Researcher: The target is a DUF433 domain-containing protein from Halobacteria.

Target sequence: MAEIVKTEGVLGGKARLDGRRIAVLDIAERVLDHGRTPEHVVDQLDITLAEVYAALAYYYEHIDEMNAARERRRERDEQLRRESKAPETIEQ

Starting antibody Fv: VH: EVQLVESGAEVKKPGASVKVSCKASGYTFTTYYMHWVRQAPGQRLEWMGWILPVFGFTKYSQKFQDRVTITRDTSASTAYMELSSLRSEDTAIYYCARQSYSESSSSSGGYVDFIAYWGQGTLVTVSS VL: QSALTQPASVSGSPGQSITISCTGTSSDVGNLNYVSWFQQHPGKAPKLMLYDVSKRPSGVSSRFSGSKSGNTASLTISGLQAEDEADYYCSSYGNDYPGVFGGGTKLTVL

Here is the predicted structure of the unmutated complex.
């Protein structure tokens, strides 16, 4: 059975698939933001359709948590860019 | 085999609404994005929006977002597109189209999404 | 909304080869890595001719080929035949944008 869990010390305690290091938001962004069909995500991440659906159901049932997680991800990405510590690709 | 069968042609007056259906068969209806695309006479293909039927997730093009509603009935394997406040410029053939995916040409196991299967089209005529 | 540019028309004679271009003008469509091509005869639904730049679905003639260079994808039709006369559309998916179509190209076979 596909379950969503939070574990201190795994992915910073983010909601994730039980038995994997794949966050709910990682699945939700692929399907909802990038328009990848669930079957594509199954093949891409080597997970089950039940796991994709469990992640999406969790996303919908926990919108406030997911919005907060999206905002933290956005802030972290912006901080990394401001600090200029990673080489930037020239490709645009 | 994948088949998409759309509802019959419609004639509407300006200001009315139209709802076109698309009945799917030959695959698991809930797990693939369904697109709606229209084409006015002599004009280009124009993407209107899509739905992921399992949860009813939709996205609409900016042009249509105030007037289009895409829905589905999973028990009937049917998607619907409703366009409101019709104008003569909305006279067009309306297509449903199913998204597919396939392994990319890369041997690394990457995948690509694309529109693969189309309904036969539904002519909607808006005239006063 | 369209970020894909195609020529309005192209023409060729039977037996010749022609190429139809599709140029991305926005990062929303990426580098055209997911380009598809559709053929549409008058009064008919579009038909998928190529996906993933160059892959042919079953039943599509090897006369149809595709390529990409930079932000431009190309559909090449060799050995032109009368039935190739149709409208041709490119389409692409980007990370930030679901399916989008180019403006279409009318192919006339002289």
């Amino acid at each position: 059975m596909a379950e969503i869990v939070k574990t201190e010390g795994v992915l910073g305690g983010k909601a994730r698939l039980d038995g994997r290091r794949i966050a709910v938001l990682d699945i939700a962004e692929r399907v909802l933001d990038h328009g990848r069909t669930p079957e594509h995500v199954v093949d891409q991440l080597d997970i089950t359709l039940a796991e994709v659906y469990a992640a999406l159901a969790y996303y919908y049932e926990h919108i406030d948590e997911m919005n907060a997680a999206r905002e933290r991800r956005r802030e972290r990405d912006e901080q990394l860019r401001r600090e200029s510590k990673a080489p930037e690709t020239i490709e645009q | 085999e994948v088949q998409l069968v759309e509802s019959g042609a419609e004639v509407k007056k300006p200001g009315a609404s139209v709802k076109v259906s698309c009945k799917a068969s030959g695959y698991t209806f809930t797990t693939y994005y369904m697109h709606w695309v229209r084409q006015a006479p002599g004009q280009r293909l124009e993407w209107m929006g899509w739905i992921l039927p399992v949860f009813g997730f939709t996205k609409y093009s900016q042009k249509f977002q105030d007037r289009v509603t895409i829905t589905r009935d999973t028990s009937a394997s049917t998607a619907y597109m409703e366009l409101s406040s019709l104008r003569s410029e909305d006279t067009a053939i309306y297509y449903c189209a199913r998204q597919s995916y396939s392994e990319s040409s890369s041997s690394s196991g990457g995948y690509v999404d694309f529109i693969a299967y189309w309904g036969q089209g539904t002519l909607v005529t808006v005239s006063s | 909304q369209s970020a894909l540019t195609q020529p309005a028309s192209v023409s060729g004679s039977p037996g010749q080869s022609i190429t139809i271009s599709c140029t991305g003008t926005s990062s929303d469509v990426g580098n055209l890595n997911y380009v598809s091509w559709f053929q549409q005869h008058p009064g008919k639904a579009p038909k998928l001719m190529l996906y993933d730049v160059s892959k042919r679905p079953s039943g599509v003639s090897s006369r149809f080929s595709g390529s990409k260079s930079g932000n431009t994808a190309s559909l090449t039709i060799s050995g032109l035949q009368a039935e190739d006369e149709a409208d041709y559309y490119c389409s692409s998916y980007g990370n930030d944008y679901p399916g989008v179509f180019g403006g279409g190209t009318k192919l006339t076979v002289l």

Modeller: All structures and binding outcomes here are computed predictions, with no assay behind them.

Researcher: Numbering sequentially along the heavy (H:) and light (L:) chains, with target residues unprefixed, what do H:Tyr32 to Lys and H:Phe57 to Ile do?

Modeller: They are predicted to impair binding. H:Tyr32 in CDR-H1 rests against Glu39, and H:Phe57 in CDR-H2 covers Leu32, Leu56 and Tyr60. Isoleucine may cover that hydrophobic patch less well, but the variant's placement is uncertain, so its contacts are unknown.

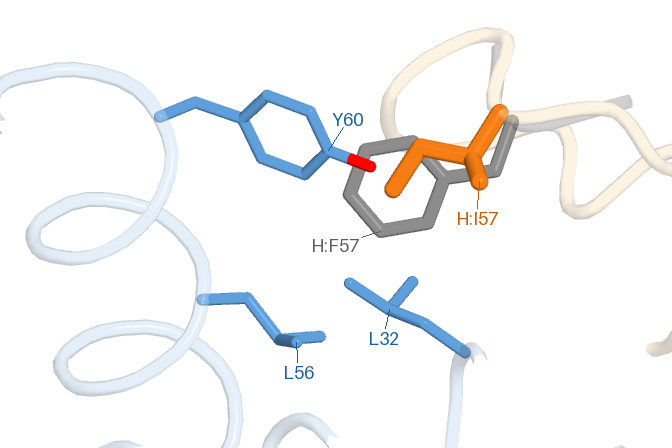
H:Phe57 to Ile near Leu32, Leu56 and Tyr60, with the old side chain gray, the new orange and the target blue. Only one of the repeated predictions is pictured each time, with dashes for its possible hydrogen bonds; the text follows the consensus of the predictions, so the two can differ.

Researcher: What about H:Tyr101 to His and H:Tyr111 to His, in CDR-H3?

Modeller: Computed binding goes down. H:Tyr101 lies along Thr37, Glu39 and His40 and hydrogen-bonds to Asp43, while H:Tyr111 meets His40, Asp43 and Gln44. The shorter histidines may not reach as far, though no reliable pose emerges.

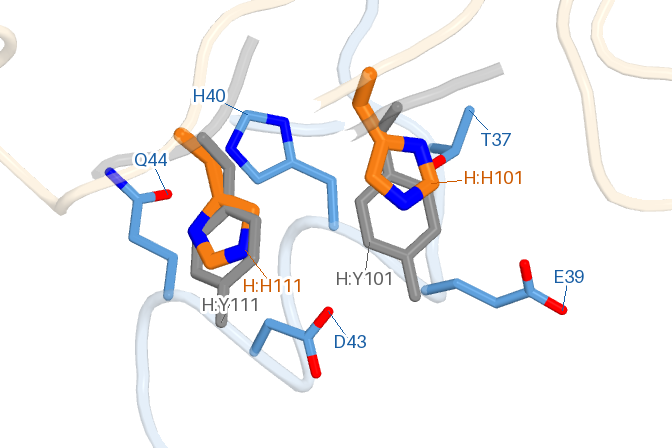
H:Tyr101 to His and H:Tyr111 to His near Thr37, Glu39, His40, Asp43 and Gln44.

Researcher: And H:Tyr32 to Lys with H:Tyr111 to Trp?

Modeller: This pair is predicted to impair binding, with no settled pose. Lysine could in principle pair with Glu39, and tryptophan keeps a ring for His40, but neither contact can be confirmed. The starting design remains the incumbent.

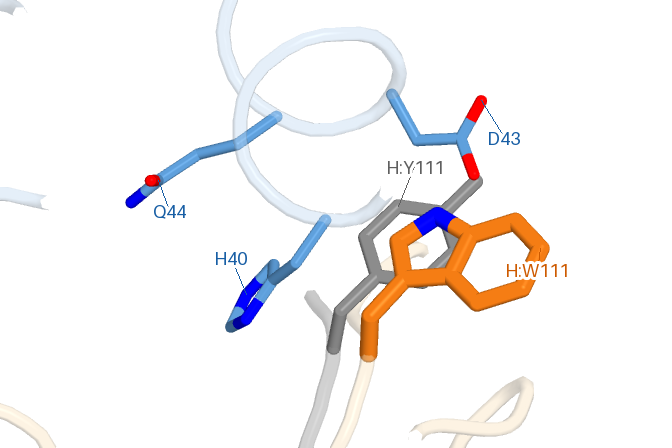
H:Tyr111 to Trp near His40, Asp43 and Gln44.

Researcher: Next are H:Phe55 to Thr and H:Phe57 to Ser, in CDR-H2.

Modeller: Computed binding falls. H:Phe55 sits against Tyr53, Leu56, Ala57 and Tyr60, sharing a helical surface with H:Phe57. The new pose is uncertain, but small polar side chains would probably leave that greasy surface uncovered.

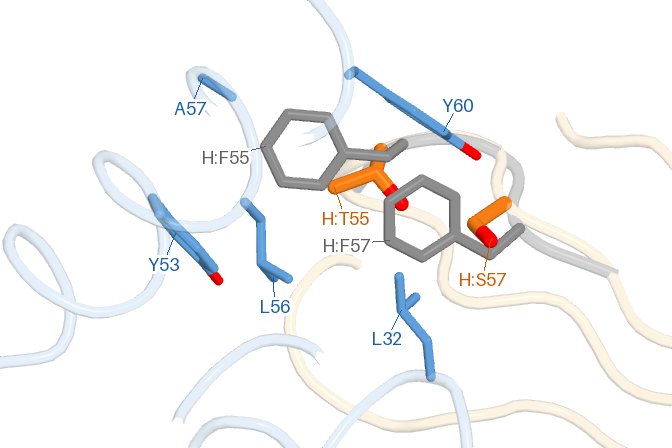
H:Phe55 to Thr and H:Phe57 to Ser, overlaid on the earlier pose near Leu32, Tyr53, Leu56, Ala57 and Tyr60.

Researcher: How do H:Leu52 to Pro and H:Tyr111 to Asn fare?

Modeller: They are predicted to impair binding. H:Leu52 in CDR-H2 touches Pro38, and proline might distort its loop, while asparagine offers His40 less surface than tyrosine. Without a dependable pose, both explanations are guesses.

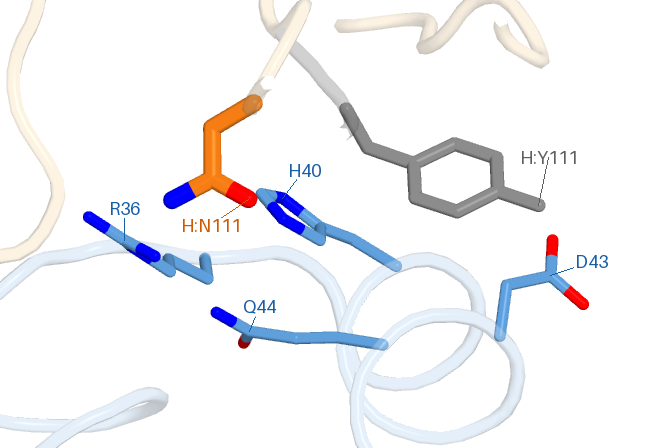
H:Tyr111 to Asn, overlaid on the earlier pose near Arg36, His40, Asp43 and Gln44.

Researcher: What happens with H:Tyr101 to Val and L:Asn95 to Arg?

Modeller: Computed binding goes down, and the placement is unresolved. Valine cannot make tyrosine's hydrogen bond to Asp43. L:Asn95 in CDR-L3 hydrogen-bonds to Arg36, so arginine there could bring like charges together.

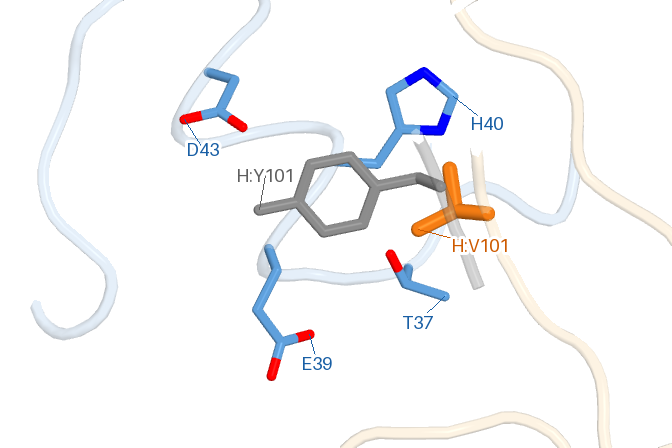
H:Tyr101 to Val near Thr37, Glu39, His40 and Asp43.

Researcher: And H:Leu52 to Ile with L:Asn95 to Met?

Modeller: The swaps are predicted to impair binding. Isoleucine changes the branching beside Pro38, and methionine removes the amide available to Arg36. Either could matter, and no trustworthy pose distinguishes them.

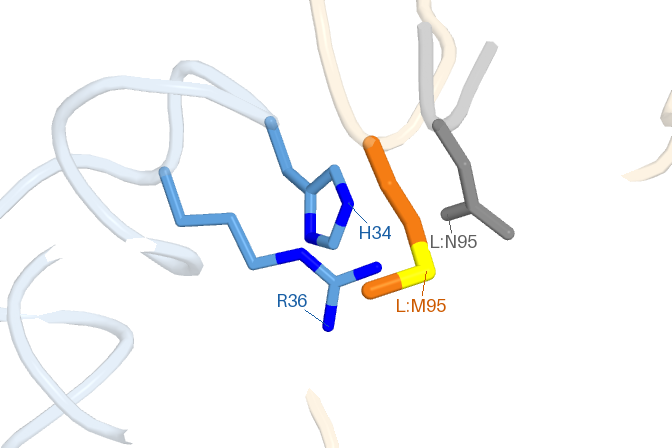
L:Asn95 to Met, overlaid on the earlier pose near His34 and Arg36.

Researcher: What about H:Phe55 to Leu and H:Phe57 to Trp?

Modeller: Computed binding drops, leaving the starting design as the incumbent. Both replacements are hydrophobic, which suggests that shape also matters around Leu56 and Tyr60, although their positions cannot be pinned down.

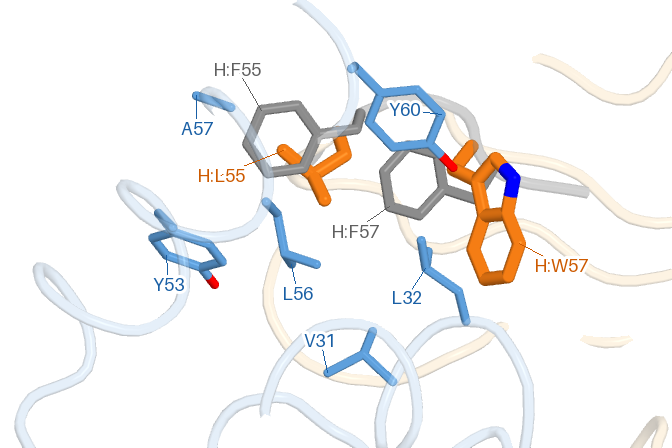
H:Phe55 to Leu and H:Phe57 to Trp near Val31, Leu32, Tyr53, Leu56, Ala57 and Tyr60.

Researcher: What do H:Glu103 to Arg and H:Tyr111 to Arg do in CDR-H3?

Modeller: They are predicted to improve binding greatly, and this design becomes the incumbent. H:Glu103 has no stable contact, whereas H:Arg103 forms salt bridges with Glu39 and Asp43. H:Arg111 keeps the tyrosine's neighbours and adds a hydrogen bond to the Asp43 backbone. Positive charge plausibly suits this acidic helix, though neither swap is isolated. H:Gln99 and H:Asp113 also gain hydrogen bonds to Thr37, while H:Thr31 loses its own, H:Tyr32 leaves Glu39 and H:Trp50 leaves Gly35.

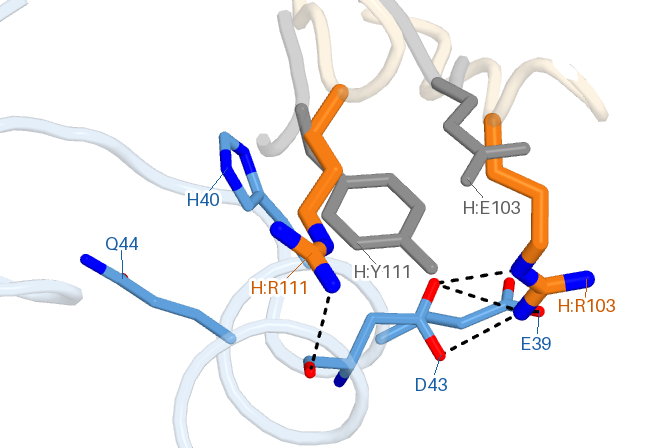
H:Glu103 to Arg and H:Tyr111 to Arg near Glu39, His40, Asp43 and Gln44.

Researcher: From there, what about H:Val54 to Gly and H:Arg111 to Tyr?

Modeller: Computed binding falls sharply, with no clear pose. Glycine removes the CDR-H2 side chain touching Tyr53 and may loosen the loop. Tyrosine gives up the charge near Asp43, but the paired swap prevents blaming that alone.

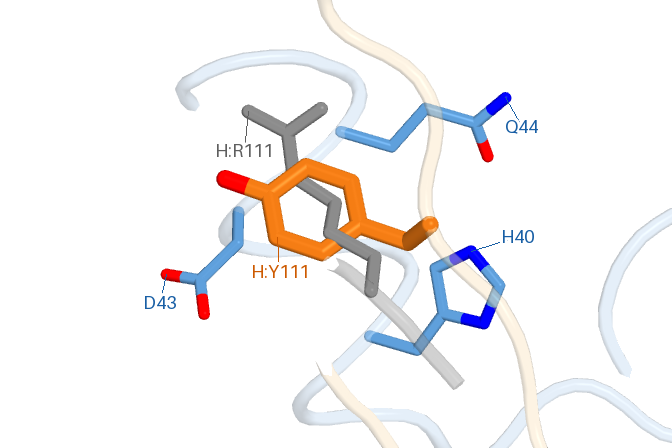
H:Arg111 to Tyr near His40, Asp43 and Gln44.

Researcher: And H:Tyr33 to His in CDR-H1, with L:Tyr34 to Trp in CDR-L1?

Modeller: Computed binding goes up substantially, so both swaps join the incumbent. Histidine keeps tyrosine's hydrogen bond to the Val31 backbone and its contact with Gly35, but no longer leans on Val31 or Arg36. L:Trp34 reaches Arg36 and His40, where the tyrosine has no lasting contact. Its broader ring may explain the gain, though the credit stays shared. Meanwhile H:Tyr32 shifts from Thr37 to Glu39, and H:Gln99 touches Thr37 without hydrogen-bonding to it.

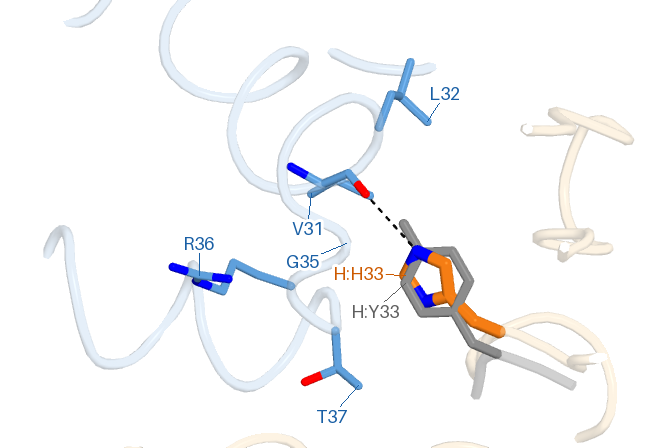
H:Tyr33 to His near Val31, Leu32, Gly35, Arg36 and Thr37.

Researcher: How do H:Asp113 to His and L:Tyr97 to Arg compare?

Modeller: They are predicted to impair binding severely. H:Asp113 in CDR-H3 hydrogen-bonds to Thr37 and His40 and lies against Arg36, while L:Tyr97 in CDR-L3 covers Gly35. The pose becomes uncertain, but removing an acid and adding a base near Arg36 plausibly upsets this network.

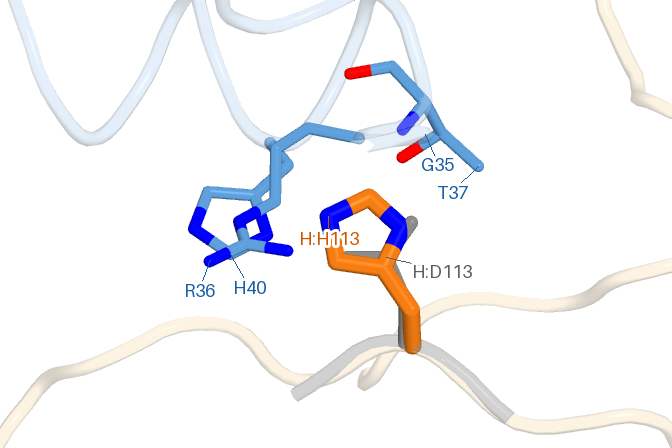
H:Asp113 to His, overlaid on the earlier pose near Gly35, Arg36, Thr37 and His40.

Researcher: Next are H:His33 to Leu and H:Phe55 to Met.

Modeller: Computed binding drops steeply, without a reliable placement. Leucine's side chain cannot hydrogen-bond to the Val31 backbone, and flexible methionine may replace the flat ring poorly against Leu56, Ala57 and Tyr60.

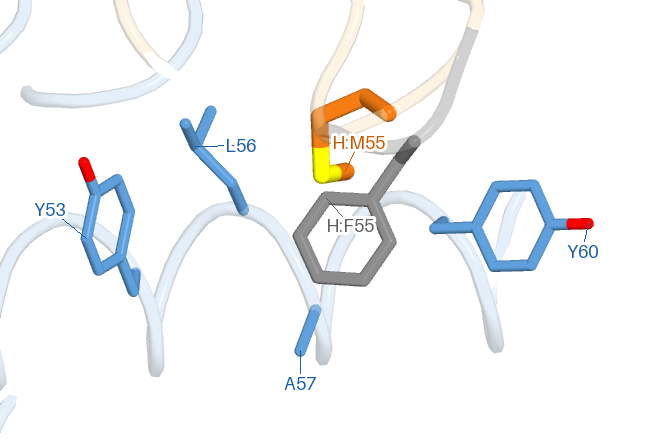
H:Phe55 to Met, overlaid on the earlier pose near Tyr53, Leu56, Ala57 and Tyr60.

Researcher: What about H:Phe57 to Leu with H:Arg103 to Asn?

Modeller: A large drop in binding is predicted. Leucine keeps Leu32 and Tyr60 but loses Leu56 and Tyr59. H:Arg103 only grazes Asp43 in this incumbent, and asparagine hydrogen-bonds to it. H:Arg111 also gains a salt bridge to Asp43, and H:Leu52 meets Pro38. Lost hydrophobic coverage or lost charge may outweigh those gains.

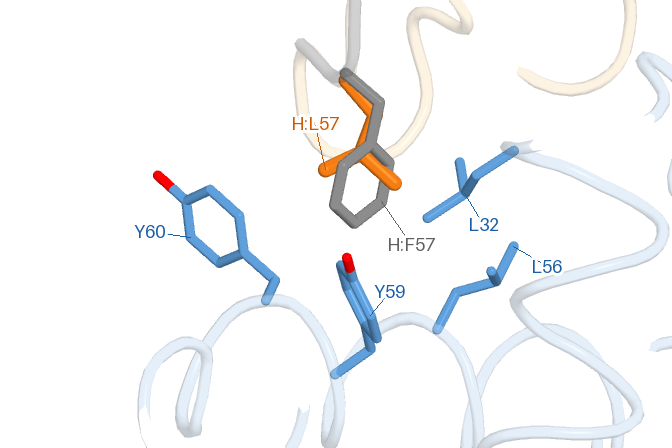
H:Phe57 to Leu near Leu32, Leu56, Tyr59 and Tyr60.

Researcher: And H:Phe55 to Asp with L:Gly94 to Thr?

Modeller: Computed binding goes far down, and the pose is unresolved. Aspartate would put a charge against a hydrophobic patch. L:Gly94 in CDR-L3 only brushes Arg36, and threonine might crowd that spot.

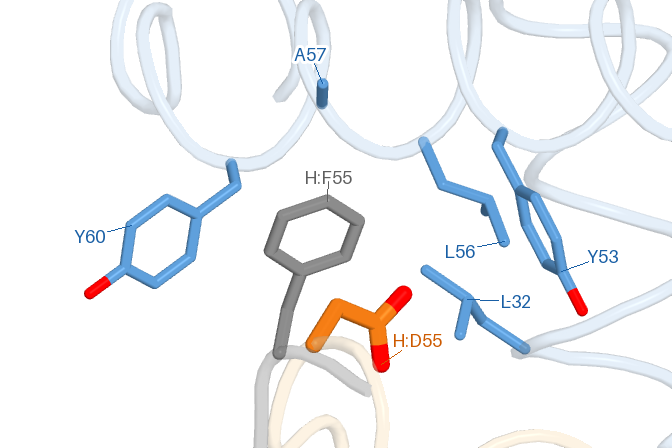
H:Phe55 to Asp, overlaid on the earlier pose near Leu32, Tyr53, Leu56, Ala57 and Tyr60.

Researcher: What happens with H:Phe55 to Ile and L:Tyr97 to Ser?

Modeller: They are predicted to impair binding heavily. Isoleucine keeps Leu56 and picks up Leu32 but loses Ala57 and Tyr60, while serine lets go of Gly35. H:Thr31, H:Tyr32 and H:Phe57 also lose Tyr53, Glu39 and Tyr59, respectively. Removing both rings seems to loosen the wider interface.

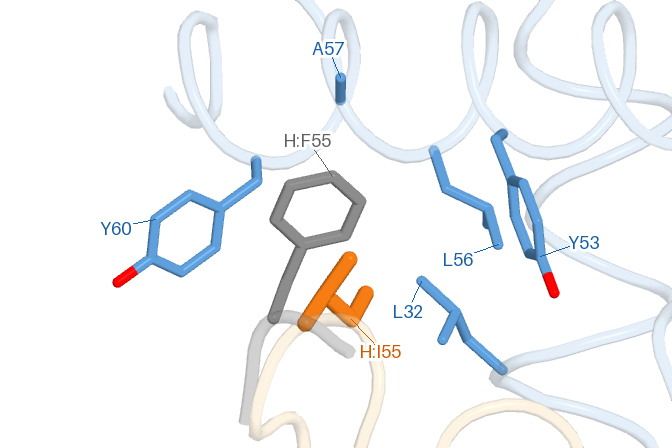
H:Phe55 to Ile near Leu32, Tyr53, Leu56, Ala57 and Tyr60.

Researcher: How about H:Thr31 to Asp and L:Gly94 to Tyr?

Modeller: Computed binding declines sharply. H:Thr31 in CDR-H1 rests against Tyr53, where a charge may be unwelcome, and tyrosine adds considerable bulk near Arg36. With the placement in doubt, contacts do not settle the cause.

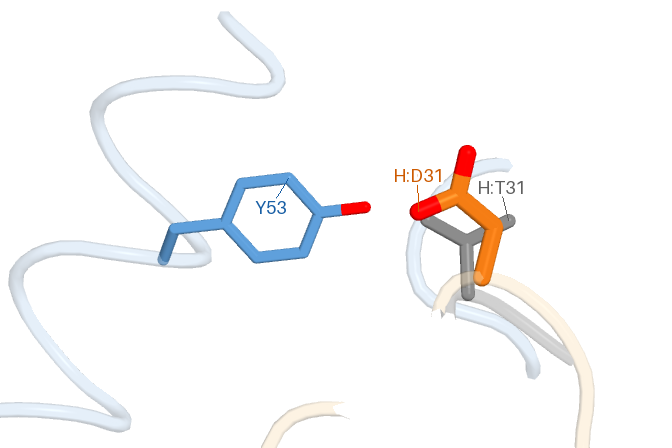
H:Thr31 to Asp, overlaid on the earlier pose near Tyr53.

Researcher: And H:Leu52 to Val with H:Tyr101 to Ala?

Modeller: These are predicted to impair binding greatly, with no firm pose. H:Leu52 only skims Val31, Leu32 and Leu56 here. Alanine removes both the ring spanning Thr37 to Asp43 and its hydrogen bond, which seems the likelier cost.

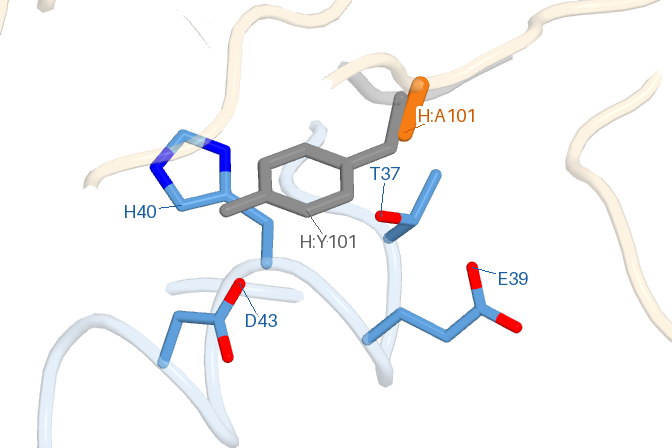
H:Tyr101 to Ala near Thr37, Glu39, His40 and Asp43.

Researcher: Which design comes out best?

Modeller: The incumbent from round eleven, carrying H:Tyr33 to His, H:Glu103 to Arg, H:Tyr111 to Arg and L:Tyr34 to Trp. Its predicted binding is far better than the starting design's, and its interface is confidently modelled.

Final sequence: VH: EVQLVESGAEVKKPGASVKVSCKASGYTFTTYHMHWVRQAPGQRLEWMGWILPVFGFTKYSQKFQDRVTITRDTSASTAYMELSSLRSEDTAIYYCARQSYSRSSSSSGGRVDFIAYWGQGTLVTVSS VL: QSALTQPASVSGSPGQSITISCTGTSSDVGNLNWVSWFQQHPGKAPKLMLYDVSKRPSGVSSRFSGSKSGNTASLTISGLQAEDEADYYCSSYGNDYPGVFGGGTKLTVL

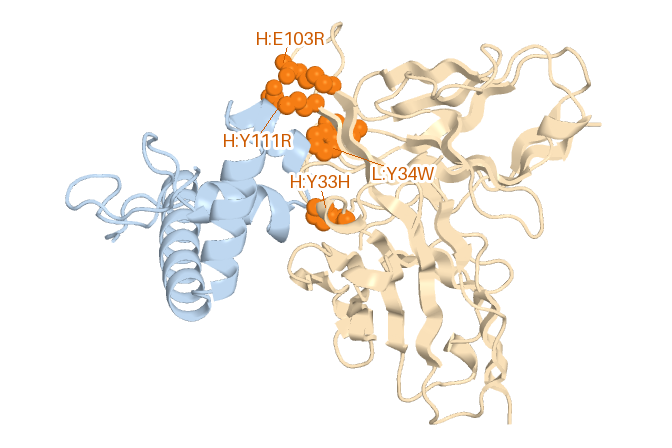
The final complex, with the target pale blue, the binder pale orange and side chains that differ from the start as orange spheres.

Researcher: What does this target want from a binder?

Modeller: The predictions favor phenylalanines at H:55 and H:57 over the hydrophobic patch of Leu32, Leu56, Ala57, Tyr59 and Tyr60. Along the acidic helix they favor H:Tyr101 hydrogen-bonding to Asp43, with arginines at H:103 and H:111. Around Val31 and the Gly35 to Thr37 loop, they favor hydrogen bonds from H:His33, H:Gln99 and H:Asp113, with the rings of L:Trp34 against Arg36 and His40 and L:Tyr97 against Gly35.

They disfavor replacing the phenylalanines, even with other hydrophobic residues, shrinking H:Tyr101, enlarging L:Gly94 or adding positive charge near Arg36. Since every round pairs its swaps, each single-position preference remains an inference.